The target is a GNAT acetyltransferase domain-containing protein from Haloferacaceae: MGTSHDADVRPATGGDLVAVMRLLDAAVLEADAAVVSDRIDEGAVLVADGDGRVVGALVLDADADTAHVDAVAVQTERRGRGIGSALVEAAAASVDGDLTAEFDERVRPFYESLGFDVSAADENSENSDRTRLRGRLRGSR

The starting design is an 80-residue minibinder: DEEEEIEALFEILLRAFEDGRDKLDEEERRRWFIRLFEQAVEEAKKNGLDIDAFFSSFKELLKEKSPEGFEFFKEILKQL

Predicted complex (target, then binder):
């Protein structure tokens, strides 16, 4: 039972772009820097700030009805300390509708613990080597 | 190690600069590069990297891989 770390979740600002890209790169998530920059300007990126450093990031793809979690990355040394949960919970609190995500079976318990309803991804998945899952967290309204 | 971290920051900045290449005019690209470079310097400082080594390595990498980026980098150096 560890205590939570001193990481505050806040909206990203334009000065966070390189730090966010570094986290995405370390998680082997390809991201277009111009797209991430636009998402930051729209308020669709959250960061976890630990001791003045960006140690986690979450990128949303928001539309009129639902928001989708495009990426969640947490600094490797800080994983397992609730930072990912804090980012997702903050994202859910920031949107007016449902929040969705896609992930593999290994992280299913993480999303279920946050209240996501989990199902198989669309039947058009071409990747037969593994099963992709889709989670949906219903908005509180 | 230091060199690995400098190289990682360089690759992020170069990739971000190239992502904007076809979408921005020359003046916008210059501003974009300067903003990104300033953020890379801040990341280097936060990670305790030797800033003189960072500038030297970054300069060499830019000369080799992005002459366009190197020209914008020279403008930043004049402010230091």
């Amino acid at each position: 039972m560890g205590t939570s770390h001193d990481a505050d979740v806040r909206p990203a600002t334009g000065g966070d772009l390189v730090a966010v890209m570094r986290l995405l790169d370390a998680a082997v998530l390809e991201a277009d820097a111009a797209v991430v920059s636009d998402r930051i300007d729209e308020g669709a990126v959250l960061v976890a700030d630990g001791d003045g450093r960006v140690v986690g990031a979450l990128v949303l793809d928001a539309d009129a009805d639902t928001a989708h979690v495009d990426a969640v990355a947490v600094q490797t040394e800080r994983r397992g300390r609730g930072i990912g949960s804090a980012l997702v919970e903050a994202a859910a609190a920031s949107v007016d509708g449902d929040l969705t995500a896609e992930f593999d079976e290994r992280v299913r318990p993480f999303y279920e613990s946050l209240g996501f309803d989990v199902s198989a991804a669309d039947e058009n998945s071409e990747n037969s080597d593994r099963t992709r899952l889709r989670g949906r967290l219903r908005g509180s309204r | 190690d230091e060199e690995e971290e400098i190289e990682a920051l360089f690759e992020i900045l170069l990739r971000a600069f190239e992502d904007g290449r076809d979408k921005l005019d020359e003046e916008e690209r210059r501003r974009w590069f300067i903003r990104l470079f300033e953020q890379a310097v801040e990341e280097a400082k936060k990670n305790g990297l030797d800033i003189d080594a960072f500038f030297s390595s970054f300069k060499e990498l830019l000369k080799e891989k992005s002459p366009e980026g190197f020209e914008f980098f020279k403008e930043i150096l004049k402010q230091l």

The site is mostly helical. It runs along the target's Gly14 to Asp25, through a loop containing Ala31 and Asp32, and on to Ala33, Ala34 and Ser37, with Gly52 and Arg53 at one edge. It mixes nonpolar side chains, such as Leu17, Val18 and Met21, with charged ones, such as Arg22 and Asp25. The binder meets it with two helices.

Every structure here, and every rise, fall or tie, comes from computation rather than measurement. Each mutant is built on and compared with the reference, the best design up to that point.

## Positions 19 and 36

What do Asp19→Pro and Leu36→Arg do together? The mutant ranks far lower, and its placement on the target becomes uncertain. In the reference, the binder's Asp19 on helix 1 lies against the target's like-charged Asp32, while Leu36 on helix 2 grazes the target's Leu17 and Val18. Proline may disrupt the helix, and arginine brings charge to a nonpolar patch. Either could be responsible.

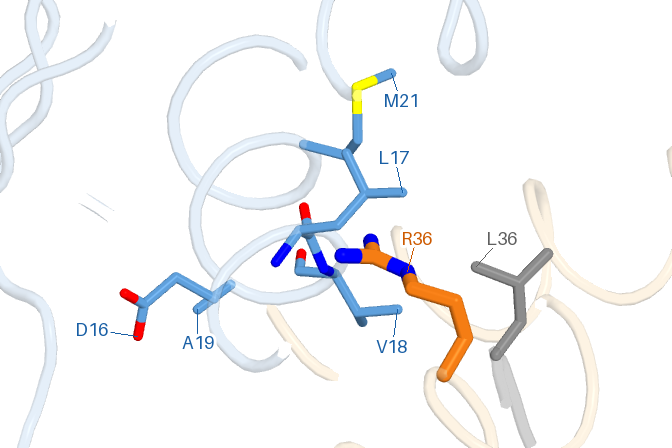
Leu36→Arg overlaid on the earlier pose near the target's Leu17 and Val18, with the old side chain gray, the new one orange and target residues blue. Dashes in these pictures mark polar contacts in a single prediction; the description keeps to bonds found in a majority of the models.

## Positions 12 and 46

How does Ile12→Glu fare with Lys46→Tyr? It ranks far lower, with no reliable docking. The binder's Ile12 on helix 1 rests against the target's Met21 and Arg22, and Lys46 on helix 2 hydrogen-bonds to the backbone at the target's Gly52 and Arg53. Glutamate might be repelled by the target's nearby Asp25, but the swaps cannot be separated.

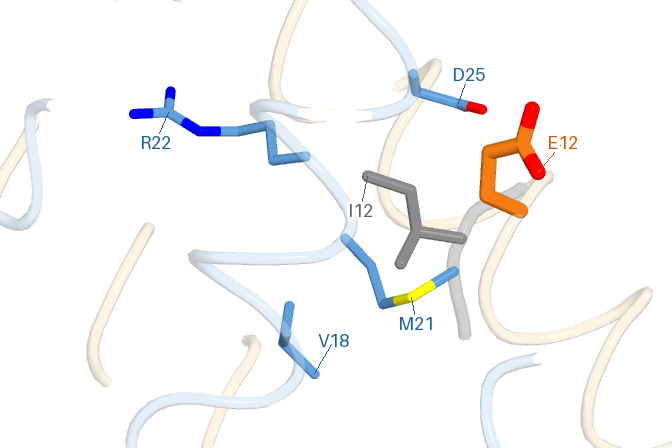
Ile12→Glu overlaid on the earlier pose, with the target's Met21, Arg22 and Asp25.

## Positions 12 and 19

And Ile12→Lys with Asp19→Asn? This pair ranks far lower too, leaving the binder's position unresolved. Asparagine removes a negative charge near the target's Asp32, which looks harmless. The likelier problem is lysine, which replaces a nonpolar contact with a positive charge near the target's Arg22, though neither swap is tested alone.

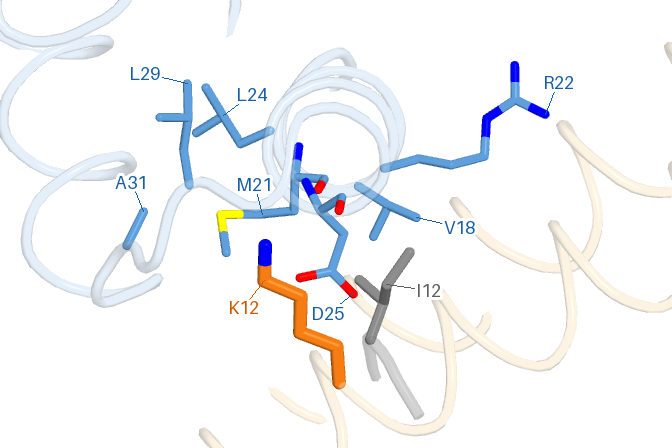
Ile12→Lys overlaid on the earlier pose, with the target's Met21, Arg22 and Asp25.

## Positions 43 and 46

What about Glu43→Lys with Lys46→Arg? The ranking falls a long way, and no trustworthy complex emerges. The binder's Glu43 on helix 2 touches the target's Ala19 and forms a salt bridge with its Arg22. Reversing that charge plausibly turns attraction into repulsion, although the bulkier Arg46 may contribute.

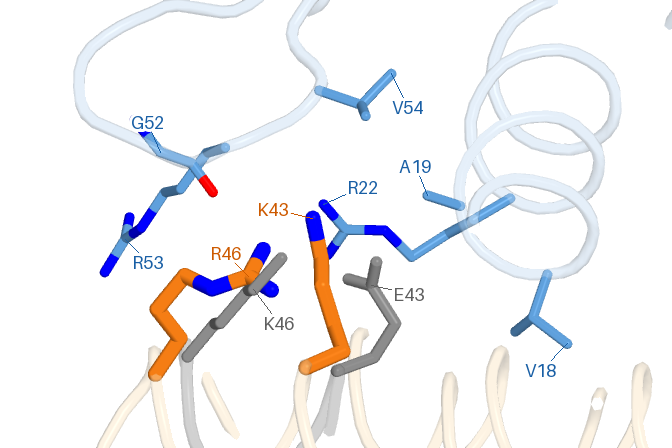
Glu43→Lys and Lys46→Arg overlaid on the earlier pose, with the target's Ala19, Arg22, Gly52 and Arg53.

## Positions 12 and 16

What happens with Ile12→Thr and Ala16→Ile? The mutant ranks higher and becomes the reference. Thr12 keeps contact with the target's Met21 and adds a hydrogen bond to its Asp25. One turn along helix 1, Ala16 only brushed the target's Ala33, whereas Ile16 nestles against Leu17, Val18, Met21 and Ala33. The binder's Asp19 also gains contact with that alanine. Both the hydrogen bond and the fuller packing could help, so the credit stays with the pair.

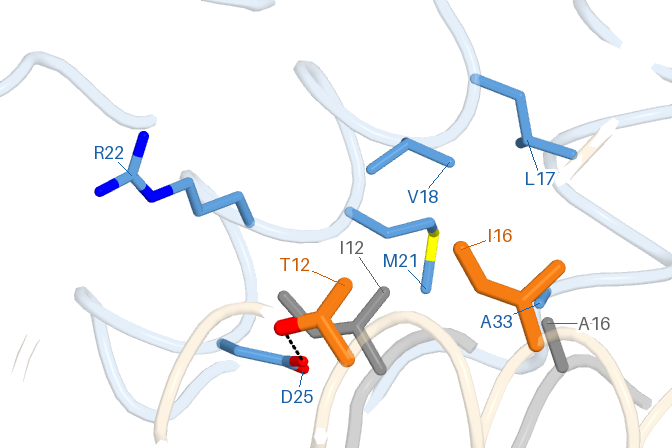
Ile12→Thr and Ala16→Ile with the target's Leu17, Val18, Met21, Asp25 and Ala33.

## Position 23

What does Lys23→Ile do? It ranks far lower, and the docking becomes unreliable. The binder's Lys23 on helix 1 began in a salt bridge with the target's Asp32, but has no stable partner in the current reference. The contacts do not explain this drop.

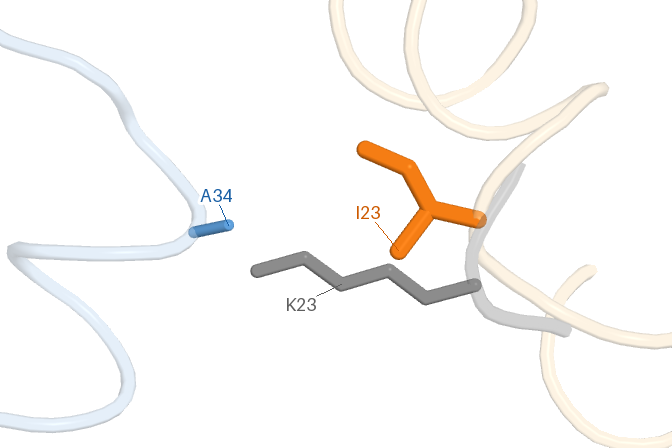
Lys23→Ile overlaid on the earlier pose, near the target's Ala34.

## Position 47

How does Asn47→Asp compare? It ranks far higher and is carried forward. On helix 2, Asn47 only skims the target's Arg22 and Arg53. Aspartate is nearly the same size but negatively charged, and it forms a salt bridge with Arg22. The binder's Leu9 now settles against that arginine too. Matching the charge of this basic patch is the likely source of the gain.

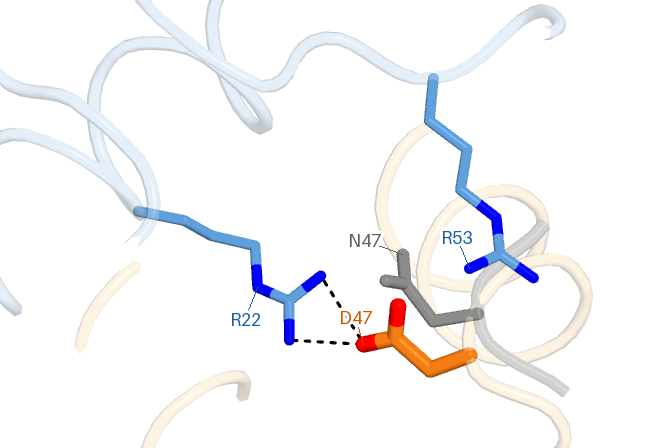
Asn47→Asp with the target's Arg22 and Arg53.

## Arginine at 23

What about Lys23→Arg? The ranking holds about level, so the reference stays. Where lysine has no lasting contact, arginine just brushes the target's Ala34. The side chain remains long and positive, and little changes at the interface.

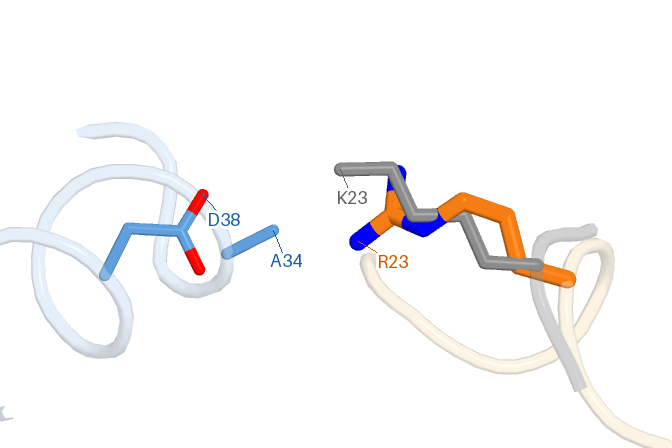
Lys23→Arg with the target's Ala34 and Asp38.

## Positions 12 and 43

What comes of Thr12→Glu with Glu43→Tyr? The pair ranks far lower, with no dependable placement. Glutamate replaces Thr12's hydrogen-bond donor with a negative charge near the target's Asp25, and tyrosine cannot keep Glu43's salt bridge to the target's Arg22. Either change could account for the fall.

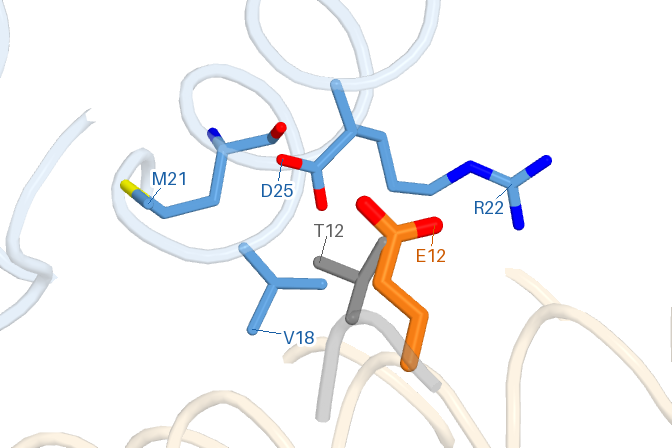
Thr12→Glu with the target's Val18, Met21, Arg22 and Asp25.

## Position 9

How does Leu9→Lys fare? It ranks far lower, and the complex is no longer predicted with confidence. The binder's Leu9 on helix 1 leans on the target's Arg22, whose long stem offers a nonpolar surface. Lysine probably suits that surface less well, and it sets one positive charge beside another.

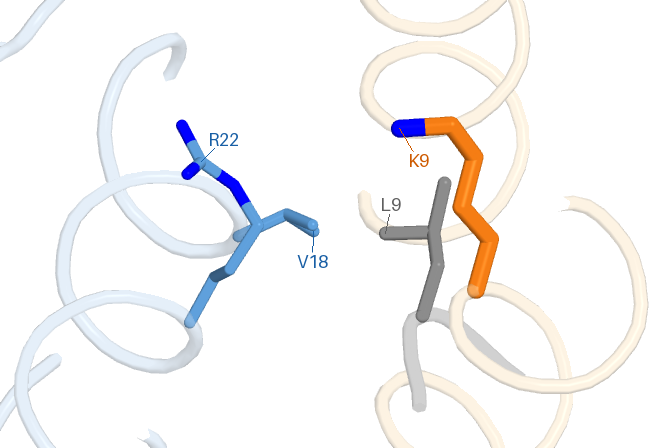
Leu9→Lys with the target's Val18 and Arg22.

## Positions 9 and 43

And Leu9→Asn with Glu43→Pro? Again the mutant ranks far lower and has no clear docking. Both original residues contact the target's Arg22. Asparagine is shorter and more polar than leucine, while proline removes the salt bridge and may distort helix 2. Their effects cannot be told apart.

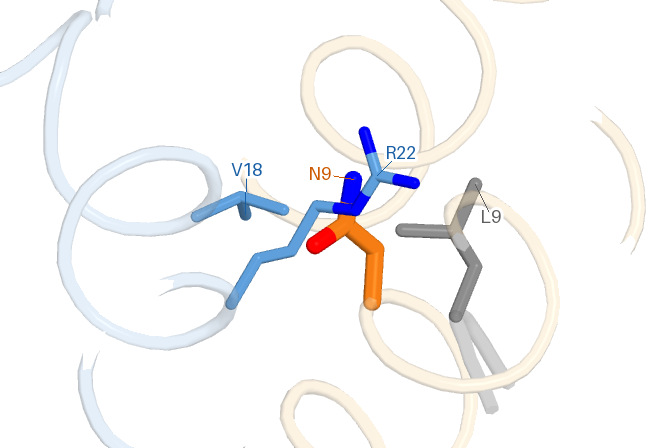
Leu9→Asn overlaid on the earlier pose, with the target's Val18 and Arg22.

## Lysine at 15

What does Arg15→Lys change? It ranks about the same and is not kept. The binder's Arg15 on helix 1 forms a salt bridge with the target's Asp25 and a hydrogen bond to the backbone of its Ala31. Lysine keeps the hydrogen bond and trades the bridge for contact with the target's Met21, so the bridge itself appears dispensable.

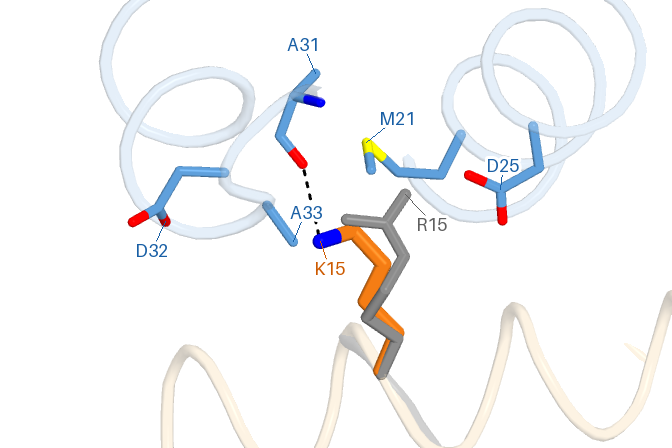
Arg15→Lys with the target's Met21, Asp25 and Ala31.

## Leucine at 15

What about Arg15→Leu? This one ranks far lower. Leucine loses both polar links and only grazes the target's Met21, and the binder's Thr12 loses its hydrogen bond to the target's Asp25 as well. Taken with the lysine result, this suggests the position needs a long, positive hydrogen-bond donor.

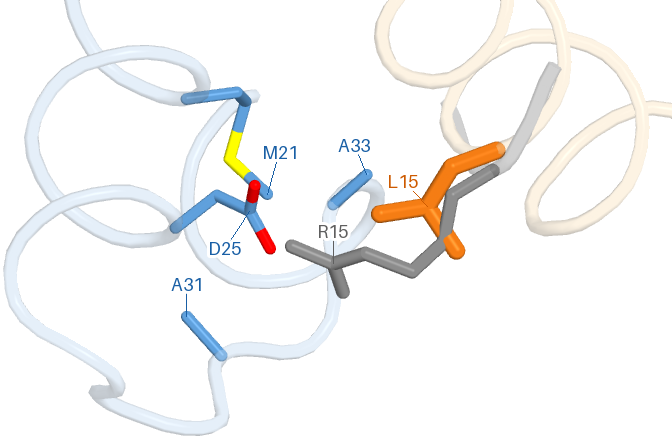
Arg15→Leu with the target's Met21, Asp25, Ala31 and Ala33.

## Position 20

What is the effect of Gly20→Leu? The mutant ranks higher and takes over as the reference. Gly20 on helix 1 makes no consistent contact, but leucine reaches the target's Ala34, and the binder's Asp19 picks up contact with the target's Asp32. The added nonpolar packing probably helps, as may leucine's greater preference for helices.

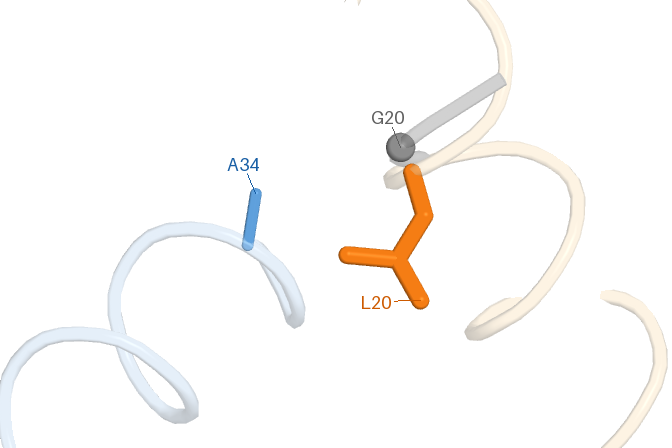
Gly20→Leu with the target's Ala34.

## Position 23 with Leu20 in place

How does Lys23→Arg do in this new setting? It ranks about even, and lysine stays. The binder's Lys23 now lies against the target's Ala34. Arginine keeps that contact and adds a salt bridge to the target's Asp38, with no clear benefit, perhaps because water competes for a charge pair at the rim.

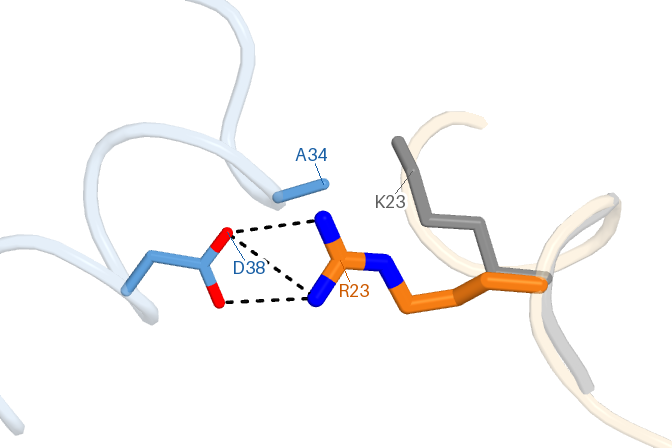
Lys23→Arg with the target's Ala34 and Asp38.

## Positions 19 and 46

What do Asp19→Gln and Lys46→Leu do together? The ranking hardly moves, and neither is kept. Gln19 removes the like-charge pairing with the target's Asp32 while still touching Asp32 and Ala33 and hydrogen-bonding to the latter's backbone. Leu46 stays against the target's Arg53 but loses the hydrogen bond to its Gly52. The binder's Glu43 gains a salt bridge to Arg53. These changes may be minor, or may offset each other.

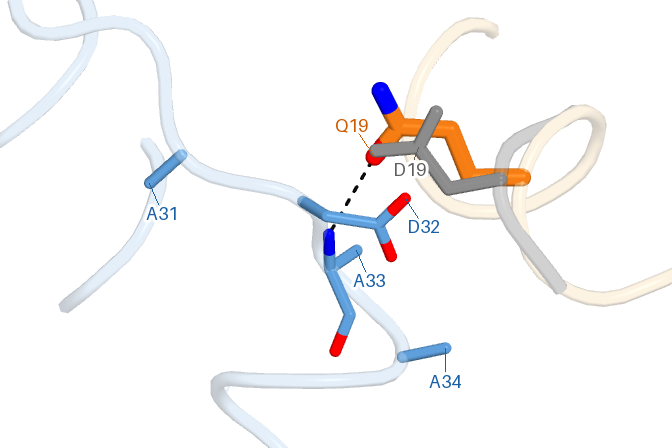
Asp19→Gln with the target's Ala31, Asp32, Ala33 and Ala34.

## Position 46 alone

And Lys46→Leu by itself? It also ranks about the same, leaving the reference unchanged. Contact with the target's Arg53 survives, and the hydrogen bond to its Gly52 seems expendable. This implies that Asp19→Gln made little difference in the previous mutant.

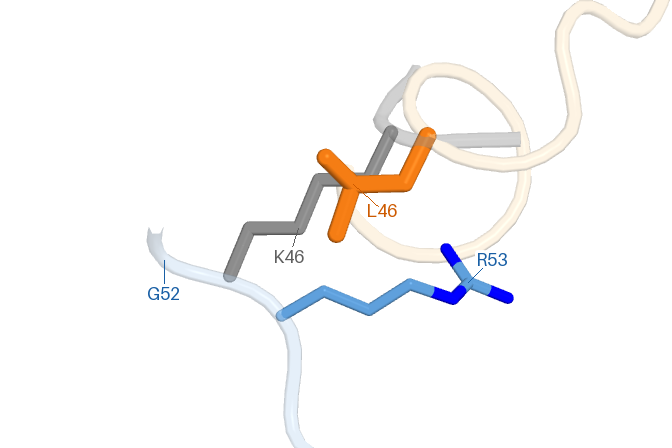
Lys46→Leu with the target's Gly52 and Arg53.

## Position 42

What happens with Glu42→Arg? The mutant ties roughly with the reference and is set aside. The binder's Glu42 on helix 2 has no regular partner, and arginine only skims the target's Gly15. The position seems peripheral enough to tolerate a charge reversal.

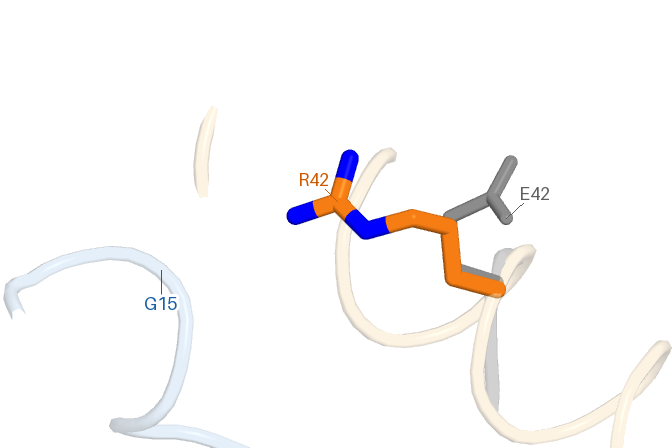
Glu42→Arg with the target's Gly15.

## Positions 23 and 47

How does Lys23→Val fare with Asp47→Gln? It ranks far lower. Val23 loses contact with the target's Ala34. Asp47 by now bridges to the target's Arg22 and Arg53, whereas neutral glutamine only brushes Arg53. The binder's Leu9 contact and Glu43 salt bridge with Arg22 also vanish, though its Lys46 gains contact with the target's Gly52. Losing the negative charge is a plausible cause, but valine may share the blame, since the similarly branched isoleucine ranked far lower at 23.

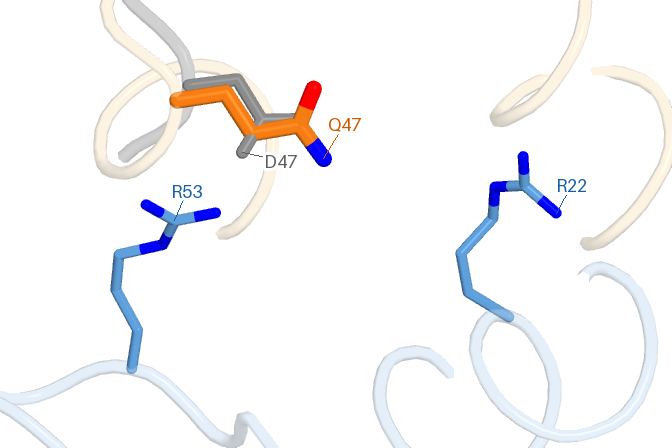
Asp47→Gln with the target's Arg22 and Arg53.

## The overall best design

The best design carries Ile12→Thr, Ala16→Ile, Gly20→Leu and Asn47→Asp. It ranks far higher than the start, and its interface is predicted with confidence.

Its sequence is: DEEEEIEALFETLLRIFEDLRDKLDEEERRRWFIRLFEQAVEEAKKDGLDIDAFFSSFKELLKEKSPEGFEFFKEILKQL

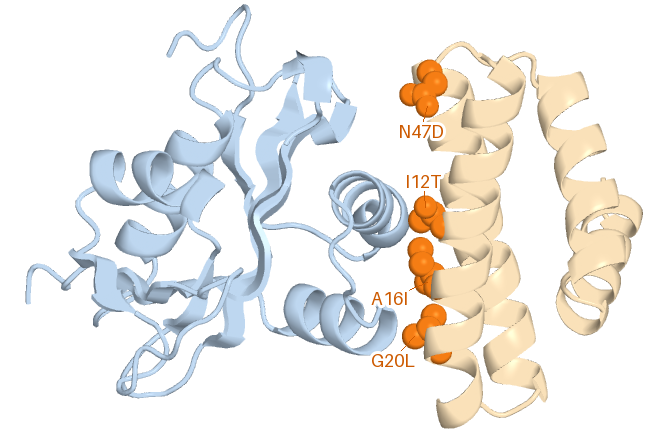
The final complex, with the target pale blue, the binder pale orange and the side chains that differ from the start as orange spheres.

## What this target wants

The predictions favor surrounding the target's Arg22 with acidic and nonpolar partners: aspartate at binder position 47, which also reaches the target's Arg53, glutamate at 43 and leucine at 9. Glu43's role is inferred from its contacts and from paired swaps only.

Along helix 1, they favor threonine at 12 together with isoleucine at 16, giving a hydrogen bond to the target's Asp25 and packing around its Val18, Met21 and Ala33. Leucine at 20 covers the target's Ala34, and positions 15 and 23 do well with lysine or arginine. On helix 2, Trp32, Leu36 and Gln39 meet the target between Gly14 and Val18, although no single swap tests them. The binder's positions 19, 42 and 46 allow some variation, and an extra salt bridge does not always raise the ranking.

The swaps to avoid are lysine at 9, leucine at 15 and isoleucine at 23. Charged residues at 12, loss of the acid at 43 or 47, and proline within either helix also look risky, as every paired swap that included one ranks far lower.